Side-chain recognition between a minibinder and a DUF4440 protein

The target was a DUF4440 domain-containing protein from the Terrabacteria group, and the sequence used may represent one domain of it. Its binding site combined residues from strands and helices with several loops, some largely nonpolar and one rich in aspartate.

Target sequence: MSDIEEIKQIIADVERGFNTNDAALMNKHLAPDAAVVNVVGARLAGLAEIMASSEQGLAGPLRDQYARYVVRDVRFVRPDVALAYKEAYAITADGGPIDSDHTMCALYVLVKENGRWLITARQNTLVPR

Starting minibinder, 63 residues: RRRTRSERRRLRRNRKNFRKVLEFIRANPKLSAGELFKAIKGNPRMPISDEDIRRALAALFPP

Here is the predicted structure of the unmutated complex.
């Protein structure tokens, strides 16, 4: 599996985890010290905090919400450091589009450690349509 | 494909509801998604349907 294929598979696992309410799958590829920042600037630092937030959300208000992710670009700033640019679109449970006045994009920062890519940072940005 | 008049009305309502949810989140930065849902649902000044609240939270908190 090439680096680009692995990085795309990592983001596909995030998508599938979200769509199946599976916090473990969603966060499977996060580094232990990873941080995520949401669209209002709240920062969750470390895998334990991110997992707890995901579990709470997927058990509650985010449950049975669905998204389609598209990886638009992957850039290698070093052989072992990558930036992935992802867009996210709300969909119905059957995969149909939801017409919304906004979408979201995310910048993923990934590092390769011991032959494996891990997400070390994610920044979400709200995109008005 | 062009949007219908009904679709345009729904989008305007959704924008208004989304702005209210965003303002509430910014005013309550320590609340989790679950806490935000409960607080918005119970707020008589924010008569937003459960589905619209969940959709707004999903757009603001997806991984």
């Amino acid at each position: 599996m090439s680096d680009i294929e692995e990085i795309k598979q990592i983001i596909a696992d995030v998508e599938r985890g979200f769509n199946t309410n599976d916090a473990a799958l969603m966060n499977k590829h996060l580094a232990p010290d990873a941080a995520v920042v949401n669209v209002v600037g709240a920062r969750l630092a470390g895998l334990a905090e991110i997992m707890a937030s995901s579990e709470q959300g997927l058990a509650g208000p985010l449950r049975d919400q669905y998204a389609r992710y598209v990886v638009r670009d992957v850039r290698f700033v070093r052989p072992d450091v990558a930036l992935a640019y992802k867009e996210a679109y709300a969909i119905t449970a059957d995969g149909g589009p939801i017409d919304s006045d906004h979408t979201m994009c995310a910048l993923y920062v990934l590092v390769k450690e011991n032959g494996r890519w891990l997400i070390t940072a994610r920044q979400n940005t709200l995109v008005p349509r | 494909r062009r949007r219908t008049r009904s679709e345009r009305r729904r989008l305007r309502r959704n924008r208004k509801n989304f702005r209210k949810v965003l303002e509430f989140i910014r005013a309550n930065p320590k609340l989790s998604a679950g806490e935000l849902f409960k607080a918005i649902k119970g707020n008589p000044r924010m008569p937003i349907s459960d589905e619209d609240i969940r959709r707004a939270l999903a757009a603001l908190f997806p991984p």

At the outset, the binder's first helix ran from the target's acidic loop, Asp99 to Asp101, past His102 and Leu126 to Val40. Its second and third helices both met target Pro61, and the backbone of its tail formed hydrogen bonds with target Tyr69, Lys86 and Asn124. Each variant was made from the best design so far, called the current lead, and compared with it. All structures and outcomes described here reflect how a predictive model saw the interface, and none was measured in a laboratory.

The first variant, S32I, ranked lower than the starting design. Binder Ser32, in the loop before the second helix, had formed a hydrogen bond with target Gln56. Isoleucine has no hydroxyl to keep that bond, which may explain the loss, although the variant could not be placed reliably on the target.

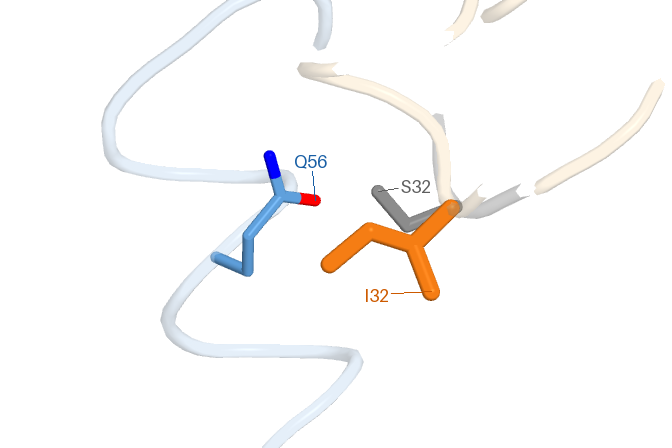
The S32I swap beside target Gln56, with the old side chain in gray, the new one in orange and the target in blue. Only one of the repeated predictions is pictured each time, with dashes for its possible hydrogen bonds; some don't hold up in repeat predictions, and the text doesn't count them.

With A59D, predicted affinity rose, and the variant became the current lead. In the binder's third helix, Ala59 had only grazed target Val39, His102 and Met104. Aspartate rested against His102 and formed a hydrogen bond with it. A carboxylate is a natural acceptor for a histidine NH, so the gain plausibly came from turning a marginal contact into a specific one.

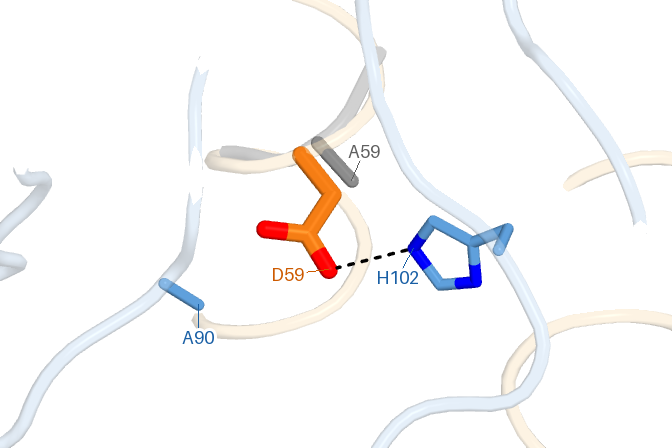
The A59D swap with target Ala90 and His102.

The pair L11G and F18Y was computed to be unfavorable. In the first helix, binder Leu11 had lain against target Asp99 and Ser100, and binder Phe18 against target His102 and Leu126. Glycine removes a side chain and loosens a helix, while tyrosine adds a hydroxyl that is costly to bury. With no dependable bound structure, either swap could have been responsible.

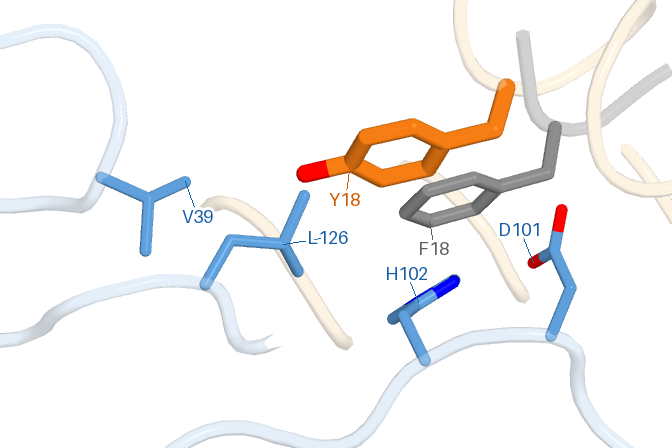
The F18Y swap among target Val39, Asp101, His102 and Leu126.

The L60Y variant ranked far worse. Binder Leu60, in the third helix, had made an aliphatic contact with target Val39, and with tyrosine there the binder had no well-defined position on the target. A larger, rigid ring with a polar tip probably suited this nonpolar spot poorly.

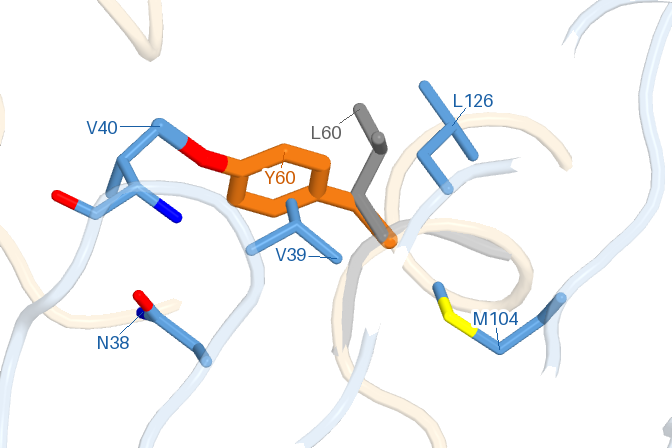
The L60Y swap with target Asn38, Val39, Val40, Met104 and Leu126.

Combining R15N with L60K made predicted affinity fall steeply. Binder Arg15, in the first helix, had leaned on target Asp101, and asparagine withdrew a positive charge from that acidic neighbor. Lysine introduced a charge where binder Leu60 had met target Val39. The modelled complex was too uncertain to read, but a need for an aliphatic residue at position 60 would fit both this result and the tyrosine one.

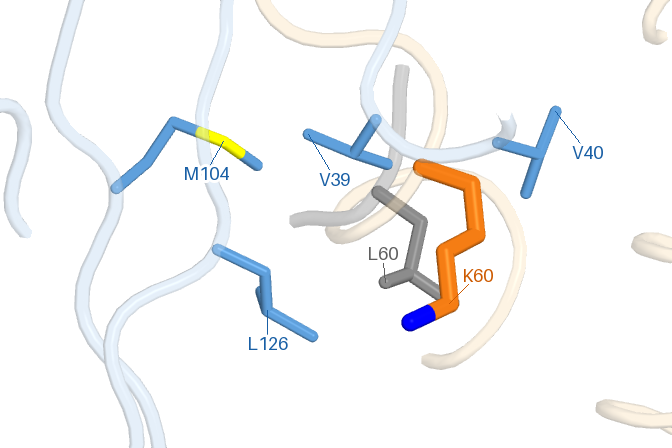
The L60K swap near target Val39, Val40, Met104 and Leu126.

For R55T with L57M, the predicted effect was strongly negative. These third-helix residues had touched different target loops, Arg55 at Ile98 and Leu57 at Pro61. Threonine has less reach than arginine and is a poorer helix former, while methionine is more flexible than leucine. No trustworthy arrangement emerged to show which difference mattered.

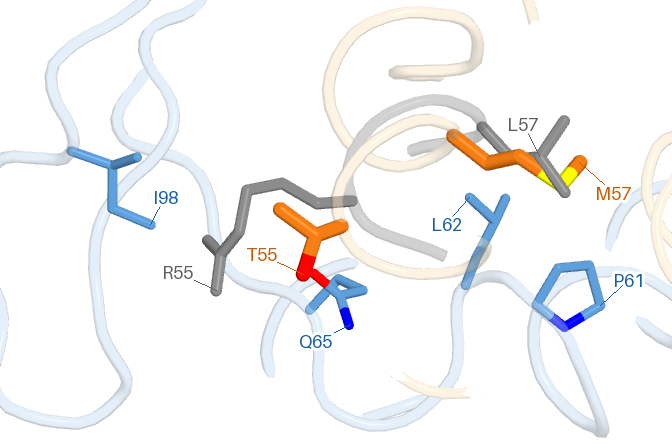
The R55T and L57M swaps with target Pro61, Leu62, Gln65 and Ile98.

A variant carrying G34M and A58N ranked far lower. Binder Gly34, in the second helix, had just brushed target Pro61, and Ala58, in the third, had sat against target Gln65. Both swaps enlarged very small residues near the target, so crowding was a reasonable inference, though the new contacts could not be established.

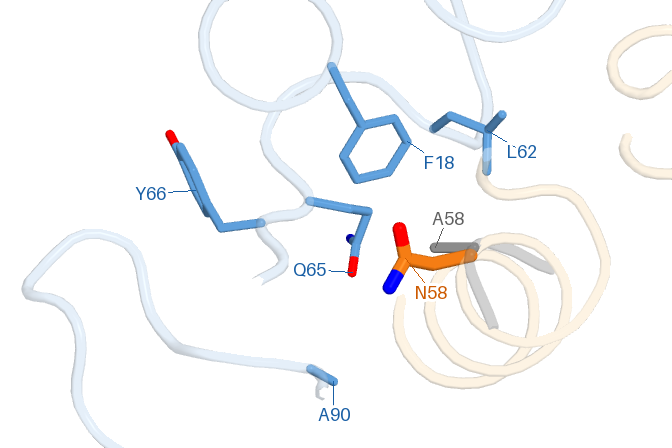
The A58N swap amid target Phe18, Leu62, Gln65, Tyr66 and Ala90.

Together, A58F and L60Q were computed to be highly unfavorable. A bulky ring replaced the binder methyl group beside target Gln65, and a polar amide replaced the leucine beside target Val39. The chains found no convincing fit. Excess size at position 58 and lost nonpolar contact at 60 both agreed with earlier variants, but could not be separated.

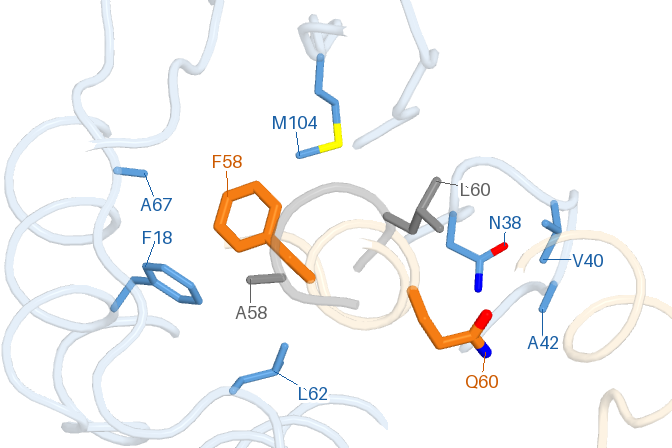
The A58F and L60Q swaps with target Phe18, Asn38, Val40, Leu62, Ala67 and Met104.

When R15N was paired with P62M, predicted affinity rose sharply, and both swaps joined A59D in the current lead. In the binder's tail, Pro62 had touched target Met104. Methionine kept that contact and the backbone hydrogen bond to target Asn124, and also reached target Phe18, Ala67 and Tyr69, apparently fitting its flexible chain into a largely nonpolar pocket. Binder Asn15 stayed against target Asp101 and gained a hydrogen bond to its backbone.

Elsewhere, binder Arg55 gained a hydrogen bond to the backbone of target Tyr66 and a contact with Ala90, while binder Asp59 met target Met104. Pocket filling was an attractive explanation, but neither swap was tested alone. The presence of Asn15 here did suggest that lysine had been the main liability in the earlier pairing of R15N with L60K.

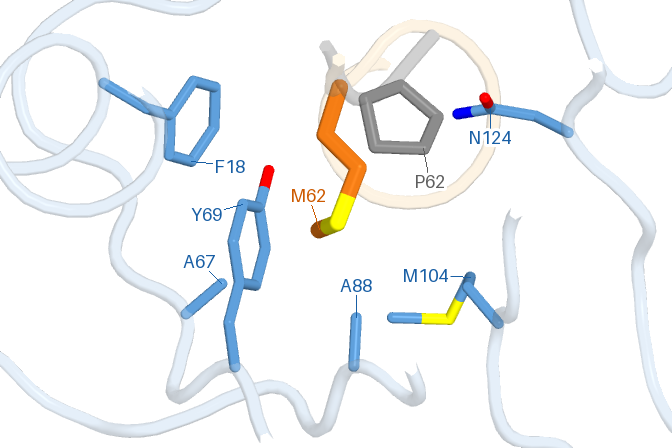
The P62M swap among target Phe18, Ala67, Tyr69, Ala88, Met104 and Asn124.

The variant with A58E and P63N ranked far worse. In the current lead, the binder's terminal Pro63 nestled against target Val14, Phe18 and Met26, with its backbone hydrogen-bonded to Tyr69 and Lys86. Asparagine exchanged these for contact with target Met104 and a bond from its own backbone to target Arg122. Binder Glu58 retained target Gln65 and reached target Phe18, bringing a charge near a nonpolar ring. Target Asp101 also lost its hydrogen bond with binder Asn15 and a salt bridge with binder Arg19. New first-helix contacts, including those with target Val40, apparently did not compensate.

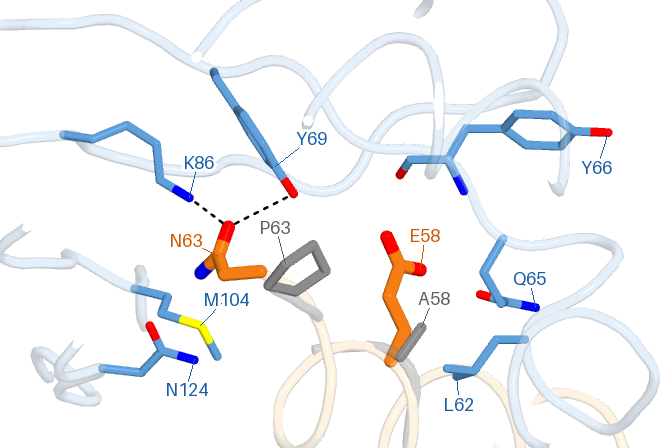
The A58E and P63N swaps with target Gln65, Tyr66, Tyr69, Lys86, Met104 and Asn124.

The R54K swap left the ranking essentially unchanged and was not carried forward. In the binder's third helix, lysine lay against target Pro61 as arginine had. Both offer a long aliphatic stem ending in a positive charge, which seemed sufficient here.

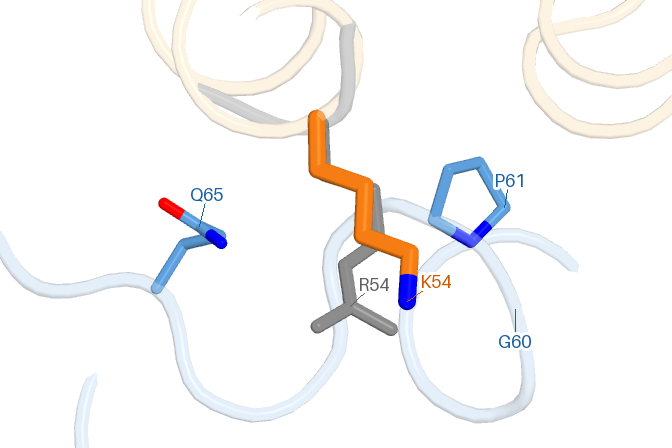
The R54K swap beside target Gly60, Pro61 and Gln65.

Predicted affinity fell markedly with L57Y and D59G. Binder Leu57 by then only skimmed target Pro61 and Leu62, and tyrosine made fuller contact with Pro61. Glycine, however, gave up the hydrogen bond to target His102 and the packing against His102 and Met104. Binder Arg54 and Phe61 gained contacts, while Arg55 lost those with target Tyr66 and Ala90. Given the earlier benefit of A59D, removal of the aspartate was a likely cause, perhaps compounded by a looser third helix, though the tyrosine could also have contributed.

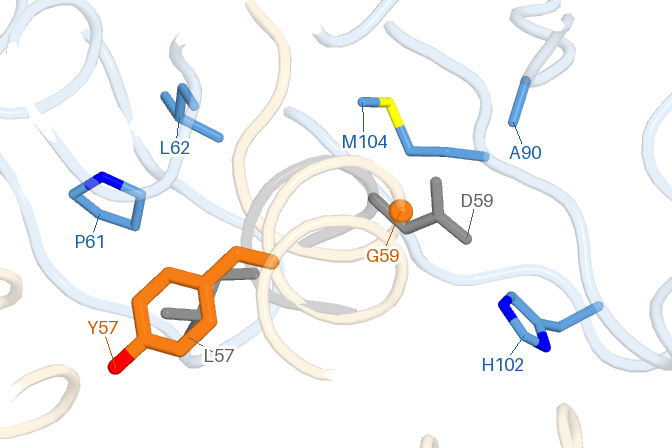
The L57Y and D59G swaps with target Pro61, Leu62, Ala90, His102 and Met104.

Introducing R55P and L57G had a large negative predicted effect. Binder Arg55 had formed hydrogen bonds with target Gln65 and the Tyr66 backbone and had touched Ala90, whereas binder Leu57 made only glancing contacts. Proline cannot donate those bonds, and both new residues tend to destabilize helices. Damage to the third helix was plausible, but no reliable complex was obtained.

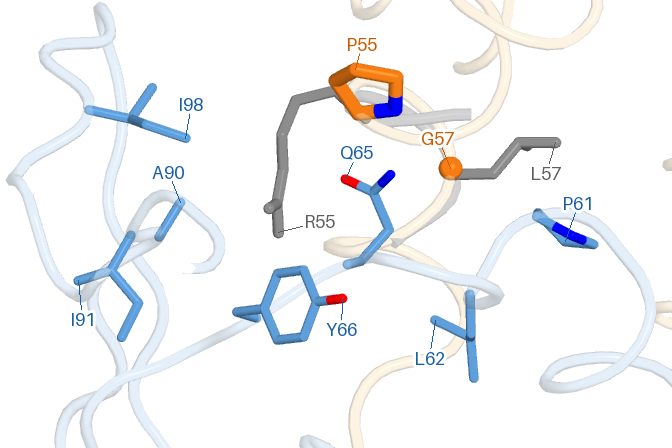
The R55P and L57G swaps near target Pro61, Leu62, Gln65, Tyr66 and Ala90.

On its own, P63A ranked lower. The backbone of the binder's terminal residue kept its hydrogen bonds to target Tyr69 and Lys86 and added others to Tyr108 and Arg122, but the packing against target Val14, Phe18 and Met26 disappeared. Contacts also shifted at binder Arg55, Asp59 and Met62. As with asparagine at this position, the result suggested that new polar bonds did not replace the nonpolar fit of the proline ring.

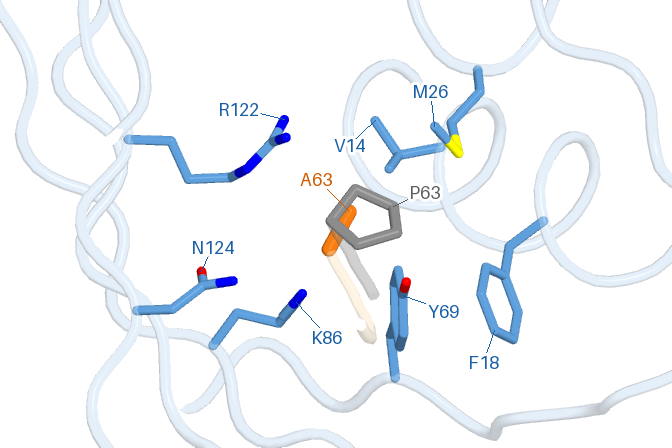
The P63A swap with target Val14, Phe18, Met26, Tyr69, Lys86 and Arg122.

The predicted effect of R3K was about neutral, and the current lead kept its arginine. In the binder's opening loop, Arg3 had formed a salt bridge with target Asp99, which lysine scarcely reached. Binder Arg54 meanwhile gained a hydrogen bond to the backbone of target Pro61. Either the salt bridge contributed little or its loss was offset.

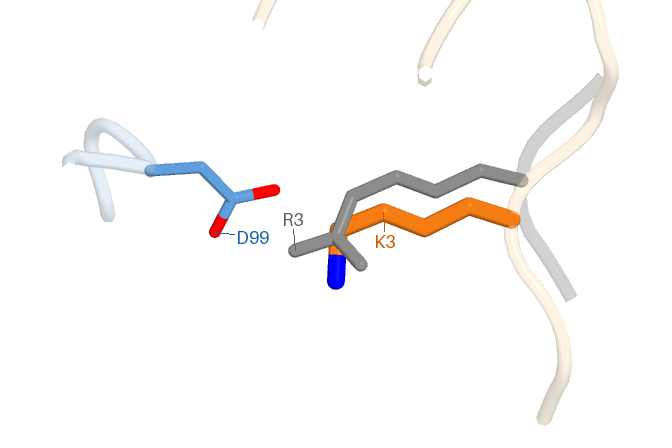
The R3K swap beside target Asp99.

With F37L and A58P, the design ranked much lower. Binder Phe37, in the second helix, had rested on target Pro61, a common pairing of aromatic and proline rings that leucine cannot reproduce. Proline in place of binder Ala58, next to target Gln65, risked distorting the third helix. The binder's placement was too uncertain to confirm either explanation.

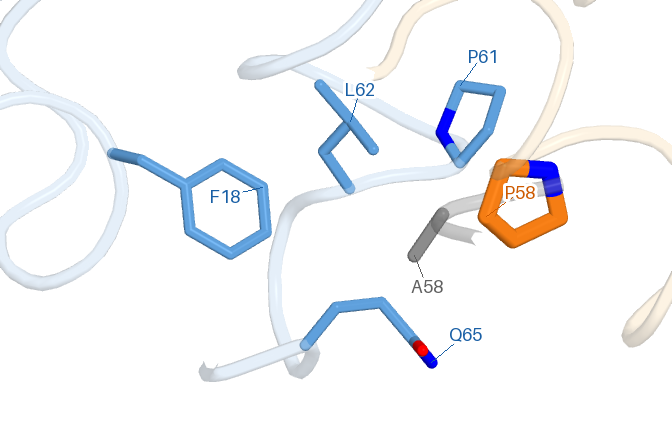
The A58P swap with target Phe18, Pro61, Leu62 and Gln65.

The combination of R13Q and I25M ranked higher and became the current lead. Both positions lay in the binder's first helix, but residue 13 had no persistent contact with the target before or after. Ile25 had touched target Val40, and the longer methionine covered both Val39 and Val40. Binder Leu22, Arg26 and Ala33 gained contacts with target Leu126, Val40 and Leu62, respectively, while binder Arg55 let go of target Tyr66 and Ala90. Broader nonpolar packing offered the simplest account, although an indirect effect of Gln13 remained possible.

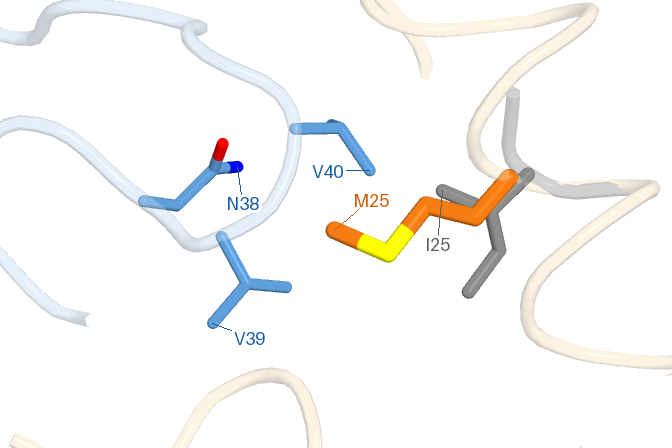
The I25M swap beside target Asn38, Val39 and Val40.

The F18Q swap was computed to be unfavorable. Binder Phe18 had spanned target His102 and Leu126. Glutamine stayed against His102 and formed a hydrogen bond with it, but no longer reached Leu126. Binder Leu22 also lost that leucine, and binder Arg55 and Asp59 lost interactions with target Gln65 and Met104, respectively. The ring's nonpolar surface was apparently worth more than the added bond.

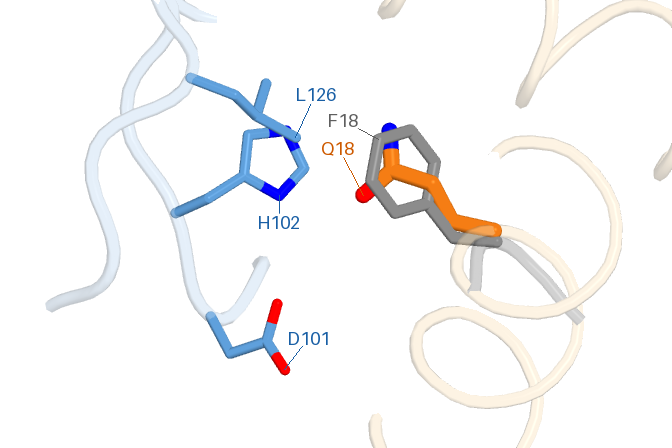
The F18Q swap with target Asp101, His102 and Leu126.

The best design overall therefore carried R13Q, R15N, I25M, A59D and P62M. It ranked far higher than the starting design, and its interface was predicted with confidence.

Final sequence: RRRTRSERRRLRQNNKNFRKVLEFMRANPKLSAGELFKAIKGNPRMPISDEDIRRALADLFMP

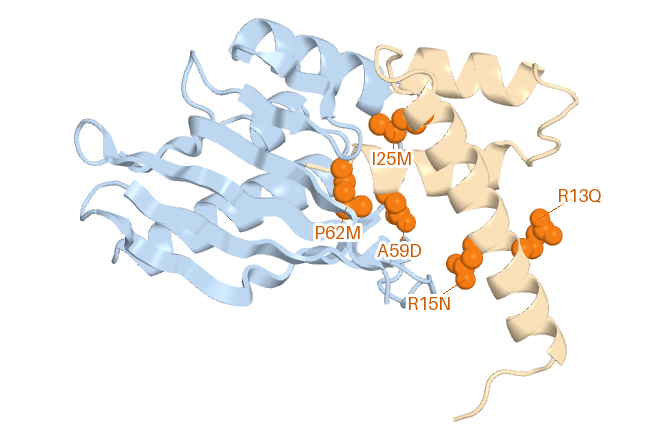
The whole final complex, with the target in pale blue, the binder in pale orange and the side chains that differ from the start as orange spheres.

Against this target, the predictions favored a binder with a nonpolar tail: methionine at position 62 against target Phe18, Ala67 and Met104, and proline at 63 against target Val14, Phe18 and Met26, with the tail's backbone bonded to target Tyr69, Lys86 and Asn124. They also favored nonpolar cover for target Val39, Val40 and Leu126, supplied by binder Phe18, Met25 and Leu60. The clearest polar preference was for aspartate at 59, facing target His102. Binder Asn15 suited the backbone of target Asp101, although it, Met25 and Met62 were judged only in paired swaps. Binder positions 3 and 54 accepted either arginine or lysine.

The predictions disfavored polar groups at binder positions 18 and 60 and removal of the proline ring at 63. On the evidence of paired swaps, they also argued for keeping alanine at 58 and arginine at 55, and against introducing glycine or proline into the helices. Extra hydrogen bonds were not favored when they came at the cost of established nonpolar packing.